# Reshaping a nanobody interface against a zinc ribbon protein

The starting design is a 120-residue nanobody directed at a putative zinc ribbon domain-containing protein from Bacteroidota. All structures and binding changes described here are computational predictions, not observations.

Target sequence: MENKIICQSCGMPLDTEAVKGTEKNGLKSNEYCKYCYEDGTFKNPKMNLEDMENNVKNQMKKLELHEYAIQKAVNILPALKRWKSN

Starting design: QVQLQESGGGLVQAGGSLRLSCAASGSIEIILTTGWYRQAPGKQRELVAAILHDDDTYYANSVKGRFTISRDNAANTVYLQMNSLKPEDTAVYYCNVVFLDRGGIAEGYWGQGTQVTVSS

A model of the two together, with the target as the first chain:
Amino acid sequence: MENKIICQSCGMPLDTEAVKGTEKNGLKSNEYCKYCYEDGTFKNPKMNLEDMENNVKNQMKKLELHEYAIQKAVNILPALKRWKSN
Amino acid sequence: QVQLQESGGGLVQAGGSLRLSCAASGSIEIILTTGWYRQAPGKQRELVAAILHDDDTYYANSVKGRFTISRDNAANTVYLQMNSLKPEDTAVYYCNVVFLDRGGIAEGYWGQGTQVTVSS
Repeated sequence: MENKIICQSCGMPLDTEAVKGTEKNGLKSNEYCKYCYEDGTFKNPKMNLEDMENNVKNQMKKLELHEYAIQKAVNILPALKRWKSN
Repeated sequence: QVQLQESGGGLVQAGGSLRLSCAASGSIEIILTTGWYRQAPGKQRELVAAILHDDDTYYANSVKGRFTISRDNAANTVYLQMNSLKPEDTAVYYCNVVFLDRGGIAEGYWGQGTQVTVSS
């Protein structure tokens, strides 16, 4: 029954208001997390998909996350709104 | 501050069962994943089972069909049911919890470990 929403840039779960980014009008985003998105713009606008894949992998390794979680997180990135073609 | 309470280890005869628990408490908003690892003497620590925020699960090939990971979200507790135990399962078992705190910051914690000994 739970609908899980995730950041459409990096895959971070958006289950709490504290992790949501902000739109230009100050309202919380339901699409992007605060680490990727602030005031209606991406904080890392020149980053490409490969850059984000490496960033996600490196941050998860610093937290000592298991390889299954890391691979899953990296594998979903191409399907996210920010990185989709078209 | 976050604390992990591991329990359920001990000595058991081959073919027996044990249930490990990993209970997390403190400033936790969301548990992102919990993994059970084990380390036998002279070996590297290996991931045995994990459960993710979306309830997806992982099992090492050596334990598939014998071990089951489950979660009680209300209690922030993850269980590892270990059936049909073999002497090869003898190890110190550790839980690792990665979570978001109330400020949205991701952190990871390791338990102190619990000994599982399976006699022949």

Numbering runs sequentially along each chain, not by an antibody scheme. Residues belong to the binder unless marked as the target's.

In CDR1, Glu29, Ile30 and Leu32 cover target Pro13, Asp15 and Thr16, while Thr33 hydrogen-bonds to target His66. CDR2 rests against target Tyr68, Ala69 and Lys72, with Asp54 and Asp56 forming salt bridges to that lysine. CDR3 reaches target Met12 and Leu65 with side chains, and target Lys34 and Tyr35 with its backbone. Each trial makes swaps in the best design so far, called the incumbent.

## Trial 1

For predicted binding, p.His53Tyr with p.Asp55Gly is very harmful, and the incumbent stays. In CDR2, His53 hydrogen-bonds to target Asp15, while Asp55 has no steady partner. The variant cannot be placed reliably, so contacts do not reveal whether the larger ring or the more flexible backbone is responsible.

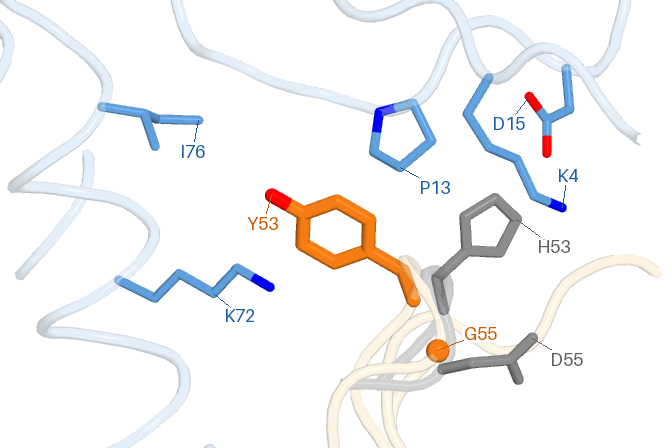
The swaps p.His53Tyr and p.Asp55Gly are overlaid on the earlier pose, with old side chains gray, new ones orange, and target residues, including Asp15 and Lys72, blue. Only one of the repeated predictions is pictured each time, with dashes for its possible hydrogen bonds; some don't hold up in repeat predictions, and the text doesn't count them.

## Trial 2

Against the incumbent, p.Phe99Ile with p.Gly108Ser gives far weaker modelled binding and is dropped. In CDR3, Phe99 makes no lasting target contact and Gly108 only grazes target Leu63. No dependable pose emerges. Losing an aromatic ring or a flexible glycine might alter the loop's shape.

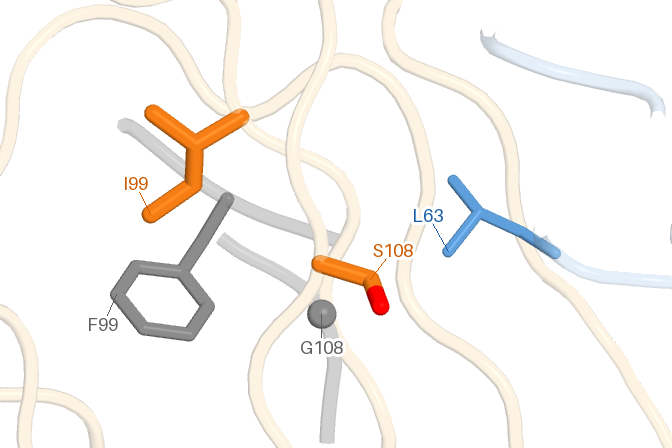
The swaps p.Gly108Ser and p.Phe99Ile appear with target Leu63.

## Trial 3

The sequence containing p.Ile30Met and p.Ile105Pro is predicted to bind far more loosely and is discarded. Ile30 lies against target Asp15 and Thr16, and CDR3's Ile105 brushes target Tyr35. Methionine adds flexibility and proline restricts the backbone, but the new pose is too uncertain to implicate either.

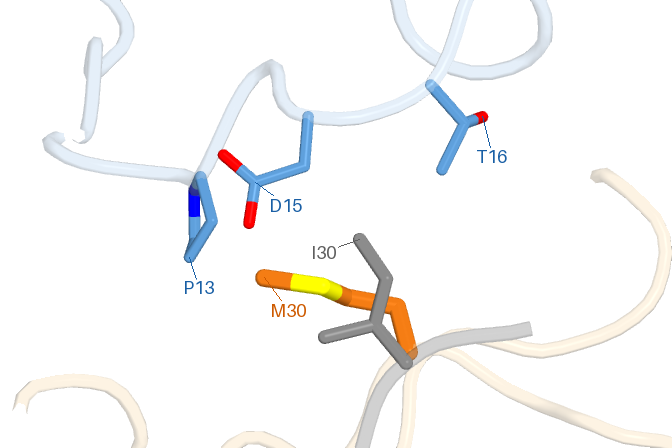
The swap p.Ile30Met is overlaid on the earlier pose beside target Pro13, Asp15 and Thr16.

## Trial 4

Per the model, p.Glu29Gln with p.Ala50Thr probably lowers affinity sharply, so neither is kept. Glu29 rests on target Thr16, and CDR2's Ala50 on target His66. The new contacts are unresolved. A branched threonine could crowd that histidine, or the lost charge could matter.

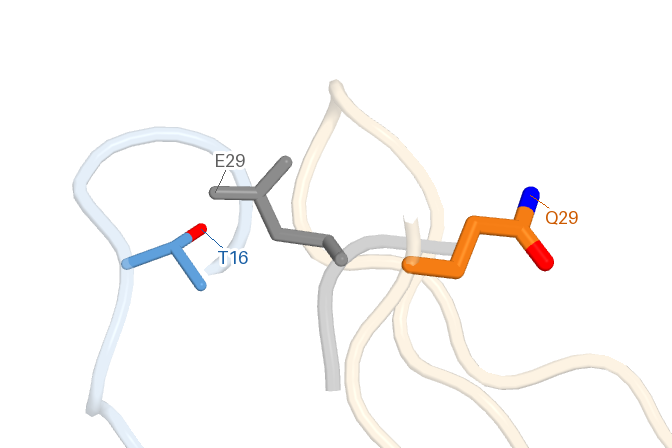
The swap p.Glu29Gln is overlaid on the earlier pose beside target Thr16.

## Trial 5

Under p.Thr33Gln and p.Tyr58Asn, computed binding is much worse, and the incumbent holds. Thr33 fits against target Leu65 and bonds to target His66, while CDR2's Tyr58 leans on target Tyr68. With no trustworthy pose, an overlong glutamine and lost aromatic packing are both plausible causes.

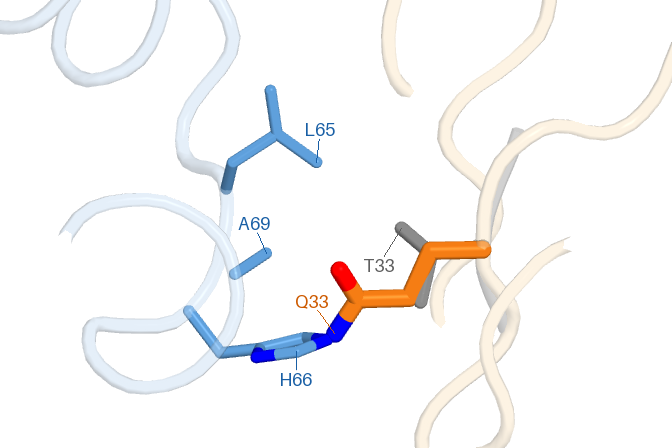
The swap p.Thr33Gln is overlaid on the earlier pose beside target Leu65, His66 and Ala69.

## Trial 6

For predicted binding, p.Leu52Glu with p.Val98Trp is severely harmful, and both are rejected. Leu52 nestles against target Tyr68, Ala69 and Lys72, and Val98 against target Leu65. The variant's placement is uncertain, but burying a charge at one greasy contact and adding bulk at another could each be costly.

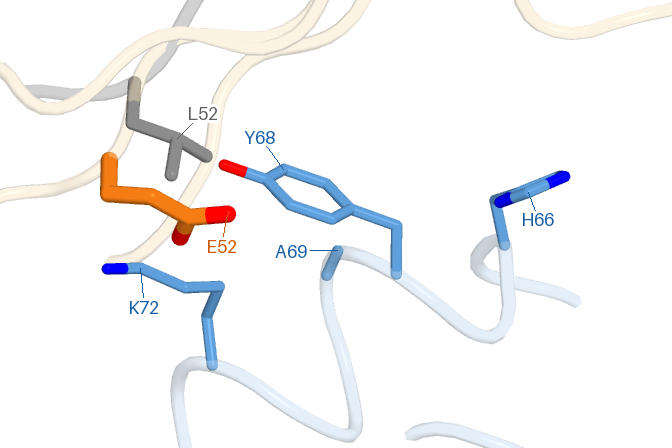
The swap p.Leu52Glu appears with target His66, Tyr68, Ala69 and Lys72.

## Trial 7

Compared with the incumbent, p.Ile30Met with p.Leu100Phe gives weaker predicted binding and is set aside. Ile30 covers target Asp15 and Thr16, and CDR3's Leu100 meets target Met12. Both replacements remain hydrophobic, suggesting that shape matters, although no reliable pose confirms this.

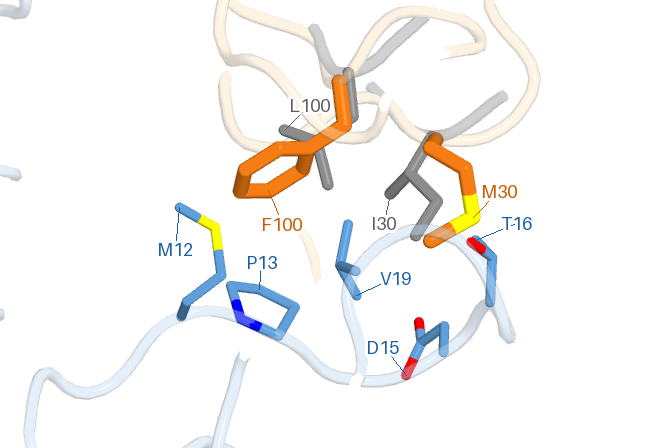
The swaps p.Ile30Met and p.Leu100Phe are overlaid on the earlier pose near target Met12, Asp15 and Thr16.

## Trial 8

The sequence containing p.Glu29Ile and p.Val98Leu is expected to bind more loosely, leaving the incumbent in place. It removes a charged group beside target Thr16 and lengthens the side chain facing target Leu65. Either might disturb the fit, but the resulting contacts cannot be established.

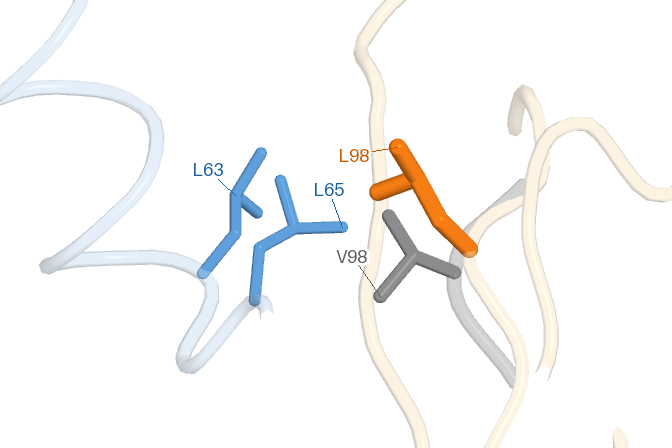
The swap p.Val98Leu is overlaid on the earlier pose beside target Leu63 and Leu65.

## Trial 9

Per the model, p.His53Tyr with p.Leu100Ile probably boosts affinity, and both enter the incumbent. Tyr53 retains the hydrogen bond to target Asp15 and spreads its larger ring over target Lys4 and Pro13. Ile100 keeps contact with target Met12 and adds target Val19. Either gain in packing could contribute. Tyr53 also featured in trial 1, so a losing pair need not condemn both its members.

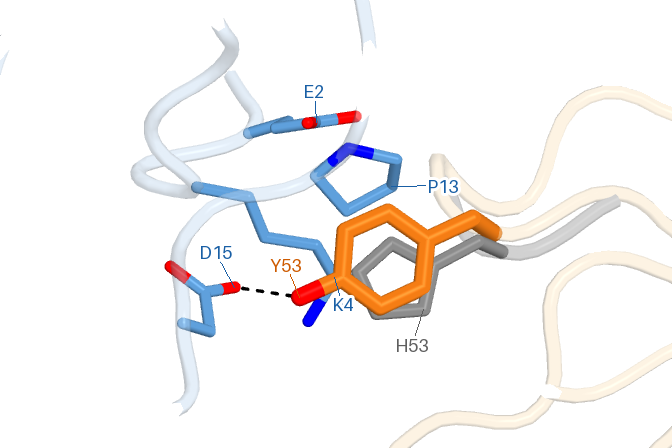
The swap p.His53Tyr appears with target Glu2, Lys4, Pro13 and Asp15.

## Trial 10

Under p.Leu52Asp and p.Gly103Arg, modelled binding is far worse, and neither carries forward. No credible pose results. As in trial 6, an acid replaces the leucine on the target helix, probably sacrificing hydrophobic packing. Gly103 bonds through its backbone to target Lys34, which might repel an arginine.

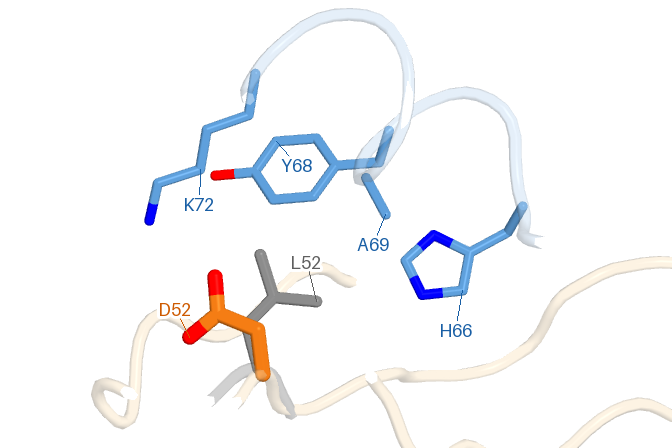
The swap p.Leu52Asp is overlaid on the earlier pose beside target Tyr68, Ala69 and Lys72.

## Trial 11

For predicted binding, p.Thr33Asp with p.Asp55Gly is highly beneficial, and the variant becomes the incumbent. Asp33 preserves the contact with target Leu65 and the hydrogen bond to target His66, and now also presses against that histidine. A short carboxylate plausibly suits the imidazole ring. Position 55 still lacks a steady partner, though glycine may ease the CDR2 turn, so the credit cannot be divided.

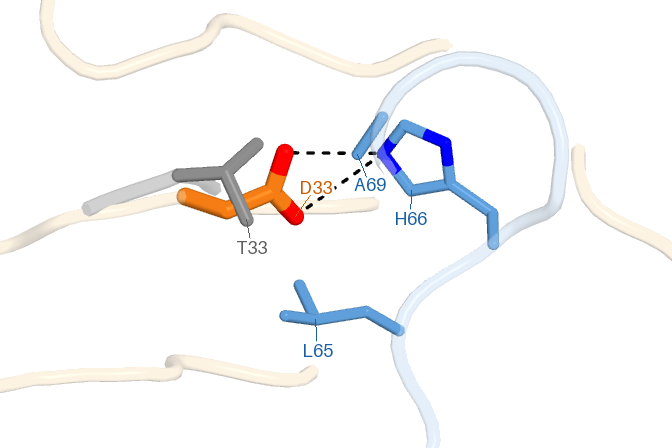
The swap p.Thr33Asp appears with target Leu65, His66 and Ala69.

## Trial 12

Against the incumbent, p.Leu32Met with p.Gly108Ser gives stronger computed binding, and both are adopted. Where glycine scarcely reaches the target, Ser108 rests on target Leu63 and hydrogen-bonds to its backbone and to target Glu64. Met32 sits on target Pro13 as leucine does, and Ile30 and Ile100 now join it. The serine's acceptance here casts suspicion on p.Phe99Ile in trial 2, although the backgrounds differ.

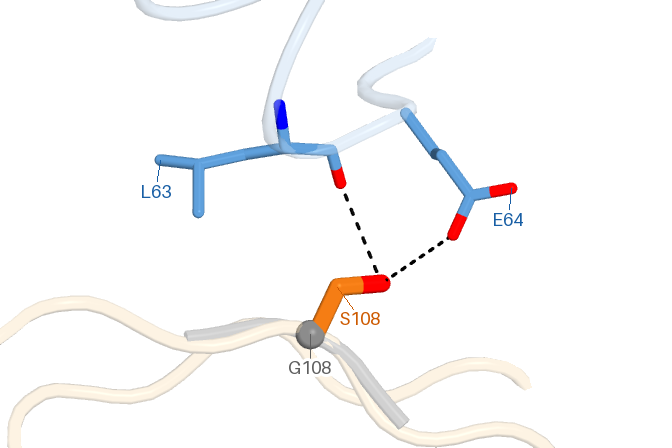
The swap p.Gly108Ser appears with target Leu63 and Glu64.

## Trial 13

The sequence containing p.Asp54Tyr and p.Asp56Tyr is predicted to bind much more loosely and is rejected. Both aspartates form salt bridges with target Lys72. Asp54 also shares a backbone hydrogen bond with target Glu2, and Asp56 bonds to target Tyr68. The new pose is unresolved, but neutral tyrosines cannot supply the charge pairing, a likely reason for the loss.

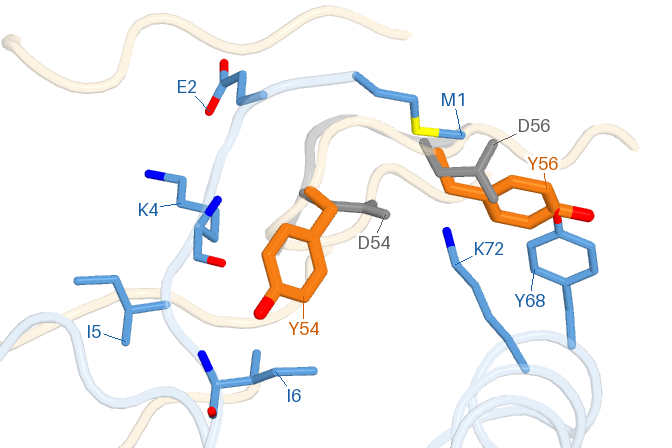
The swaps p.Asp54Tyr and p.Asp56Tyr are overlaid on the earlier pose near target Glu2, Tyr68 and Lys72.

## Trial 14

Per the model, p.Ile100Phe with p.Glu107Ala probably lowers affinity, so the incumbent stays. Ile100 contacts target Pro13 and Val19, whereas Phe100 contacts target Met12 and Val19. CDR3 position 107 skims target Leu63 either way. Together with trial 7, this suggests a ring fits poorly at 100, though neither trial isolates it.

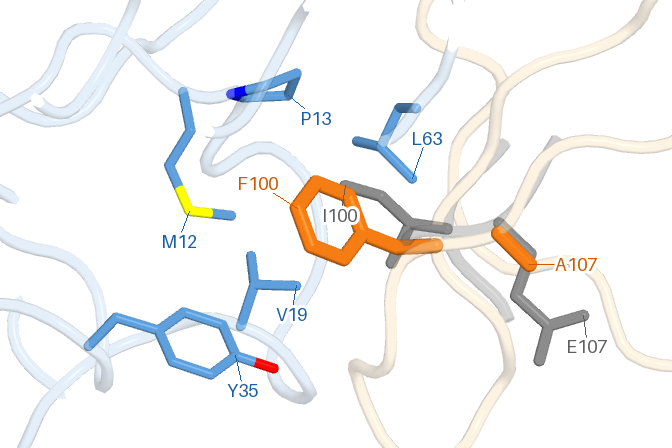
The swaps p.Ile100Phe and p.Glu107Ala appear with target Met12, Pro13, Val19 and Leu63.

## Trial 15

Under p.Tyr53Glu and p.Asp56Glu, expected binding is far worse, and both are dropped. Tyr53 lies across target Lys4, Ile6, Pro13 and Asp15, where glutamate would offer less surface and could repel the aspartate. Glu56 keeps its charge but may be too long to pair well with target Lys72. Without a dependable pose, both explanations are tentative.

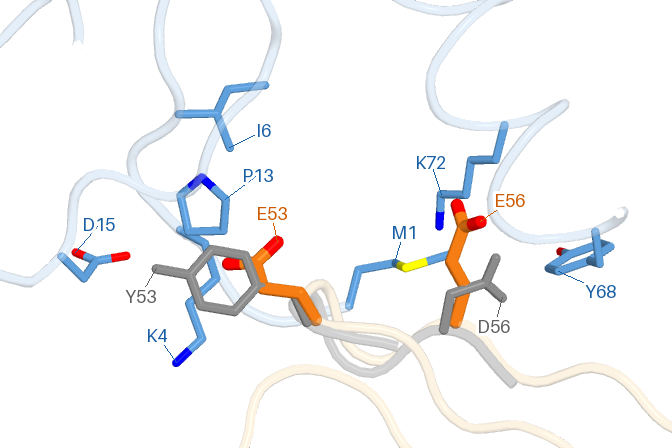
The swaps p.Tyr53Glu and p.Asp56Glu are overlaid on the earlier pose near target Lys4, Asp15, Tyr68 and Lys72.

## Trial 16

For modelled binding, p.Tyr53Asn with p.Ile105Asp is harmful, and the incumbent holds. Asn53 trades tyrosine's packing and its bond to target Asp15 for a hydrogen bond to target Lys4, and Ile100 loses touch with target Pro13. Asp105 gains a salt bridge to target Lys34 and a hydrogen bond to target Tyr35. The new polar contacts apparently cannot repay the losses.

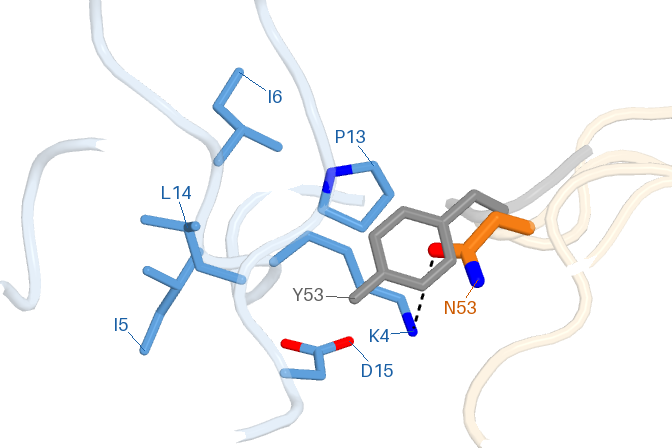
The swap p.Tyr53Asn appears with target Lys4, Ile6, Pro13 and Asp15.

## Trial 17

Relative to the incumbent, p.Tyr58Trp with p.Ile105Thr gives weaker predicted binding and is discarded. Trp58 still leans on target Tyr68, and Thr105, like isoleucine, only brushes target Tyr35. The contacts do not explain the decline.

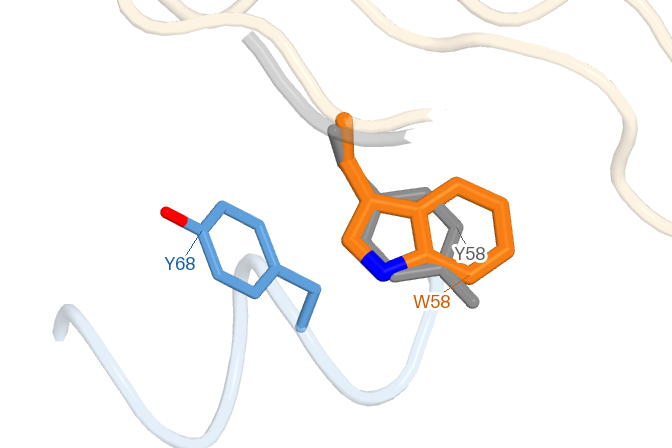
The swap p.Tyr58Trp appears with target Tyr68.

## Trial 18

The sequence containing p.Met32Leu and p.Ala106Pro is predicted to bind about as tightly as the incumbent, which is retained. Position 32 still meets target Pro13, and CDR3 position 106 still meets target Leu63. Ile30 and Ile100 lose contact with target Pro13 at little apparent cost. This hints that Ser108 matters more in trial 12, unless Pro106 offsets a loss here.

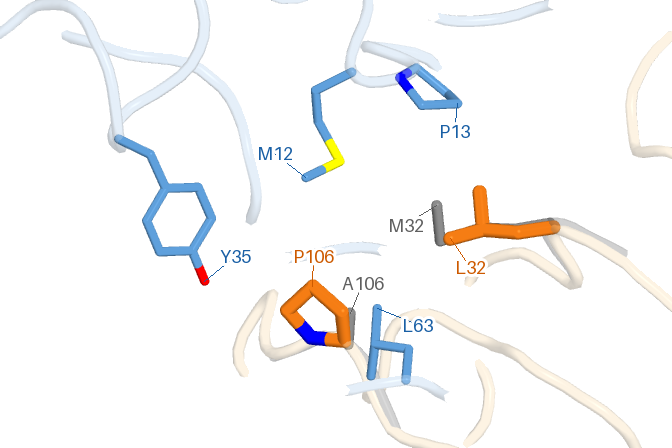
The swaps p.Ala106Pro and p.Met32Leu appear with target Met12, Pro13, Tyr35 and Leu63.

## What this target wants from a binder

The best design comes from trial 12 and is predicted to bind far better than the start. It carries p.Leu32Met, p.Thr33Asp, p.His53Tyr, p.Asp55Gly, p.Leu100Ile and p.Gly108Ser.

Final design: QVQLQESGGGLVQAGGSLRLSCAASGSIEIIMDTGWYRQAPGKQRELVAAILYDGDTYYANSVKGRFTISRDNAANTVYLQMNSLKPEDTAVYYCNVVFIDRGGIAESYWGQGTQVTVSS

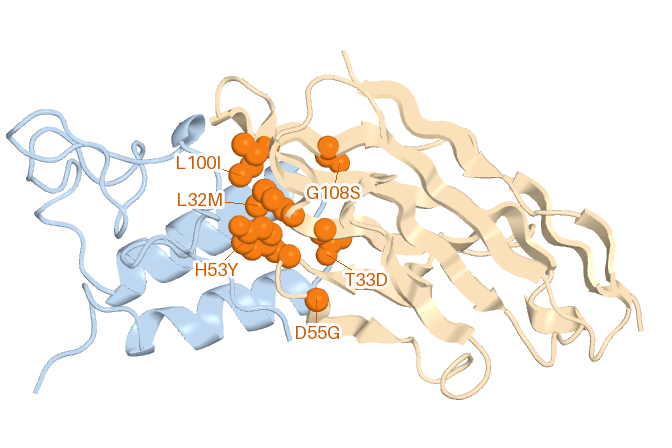
The final complex shows the target in pale blue and the binder in pale orange, with side chains that differ from the start as orange spheres.

Around target Tyr68 and Lys72, the predictions favor hydrophobic Leu52, aromatic Tyr58 and short acids at 54 and 56. Beside target His66 they favor a small Ala50 and Asp33, whose gain comes paired with Gly55. Near target Pro13 they favor Tyr53, which combines broad packing with a bond to target Asp15, along with isoleucines at 30 and 100 and methionine or leucine at 32. Along target Leu63 to Leu65, they favor compact Val98 and a small hydrogen-bonding serine at 108.

Because every swap comes paired with another, the cautions are inferences. The predictions argue against acids at 52, non-aromatic polar residues at 53, replacing the aspartates that face target Lys72, and extra bulk at 98 or 100. They favor adding polar contacts where the existing packing is preserved.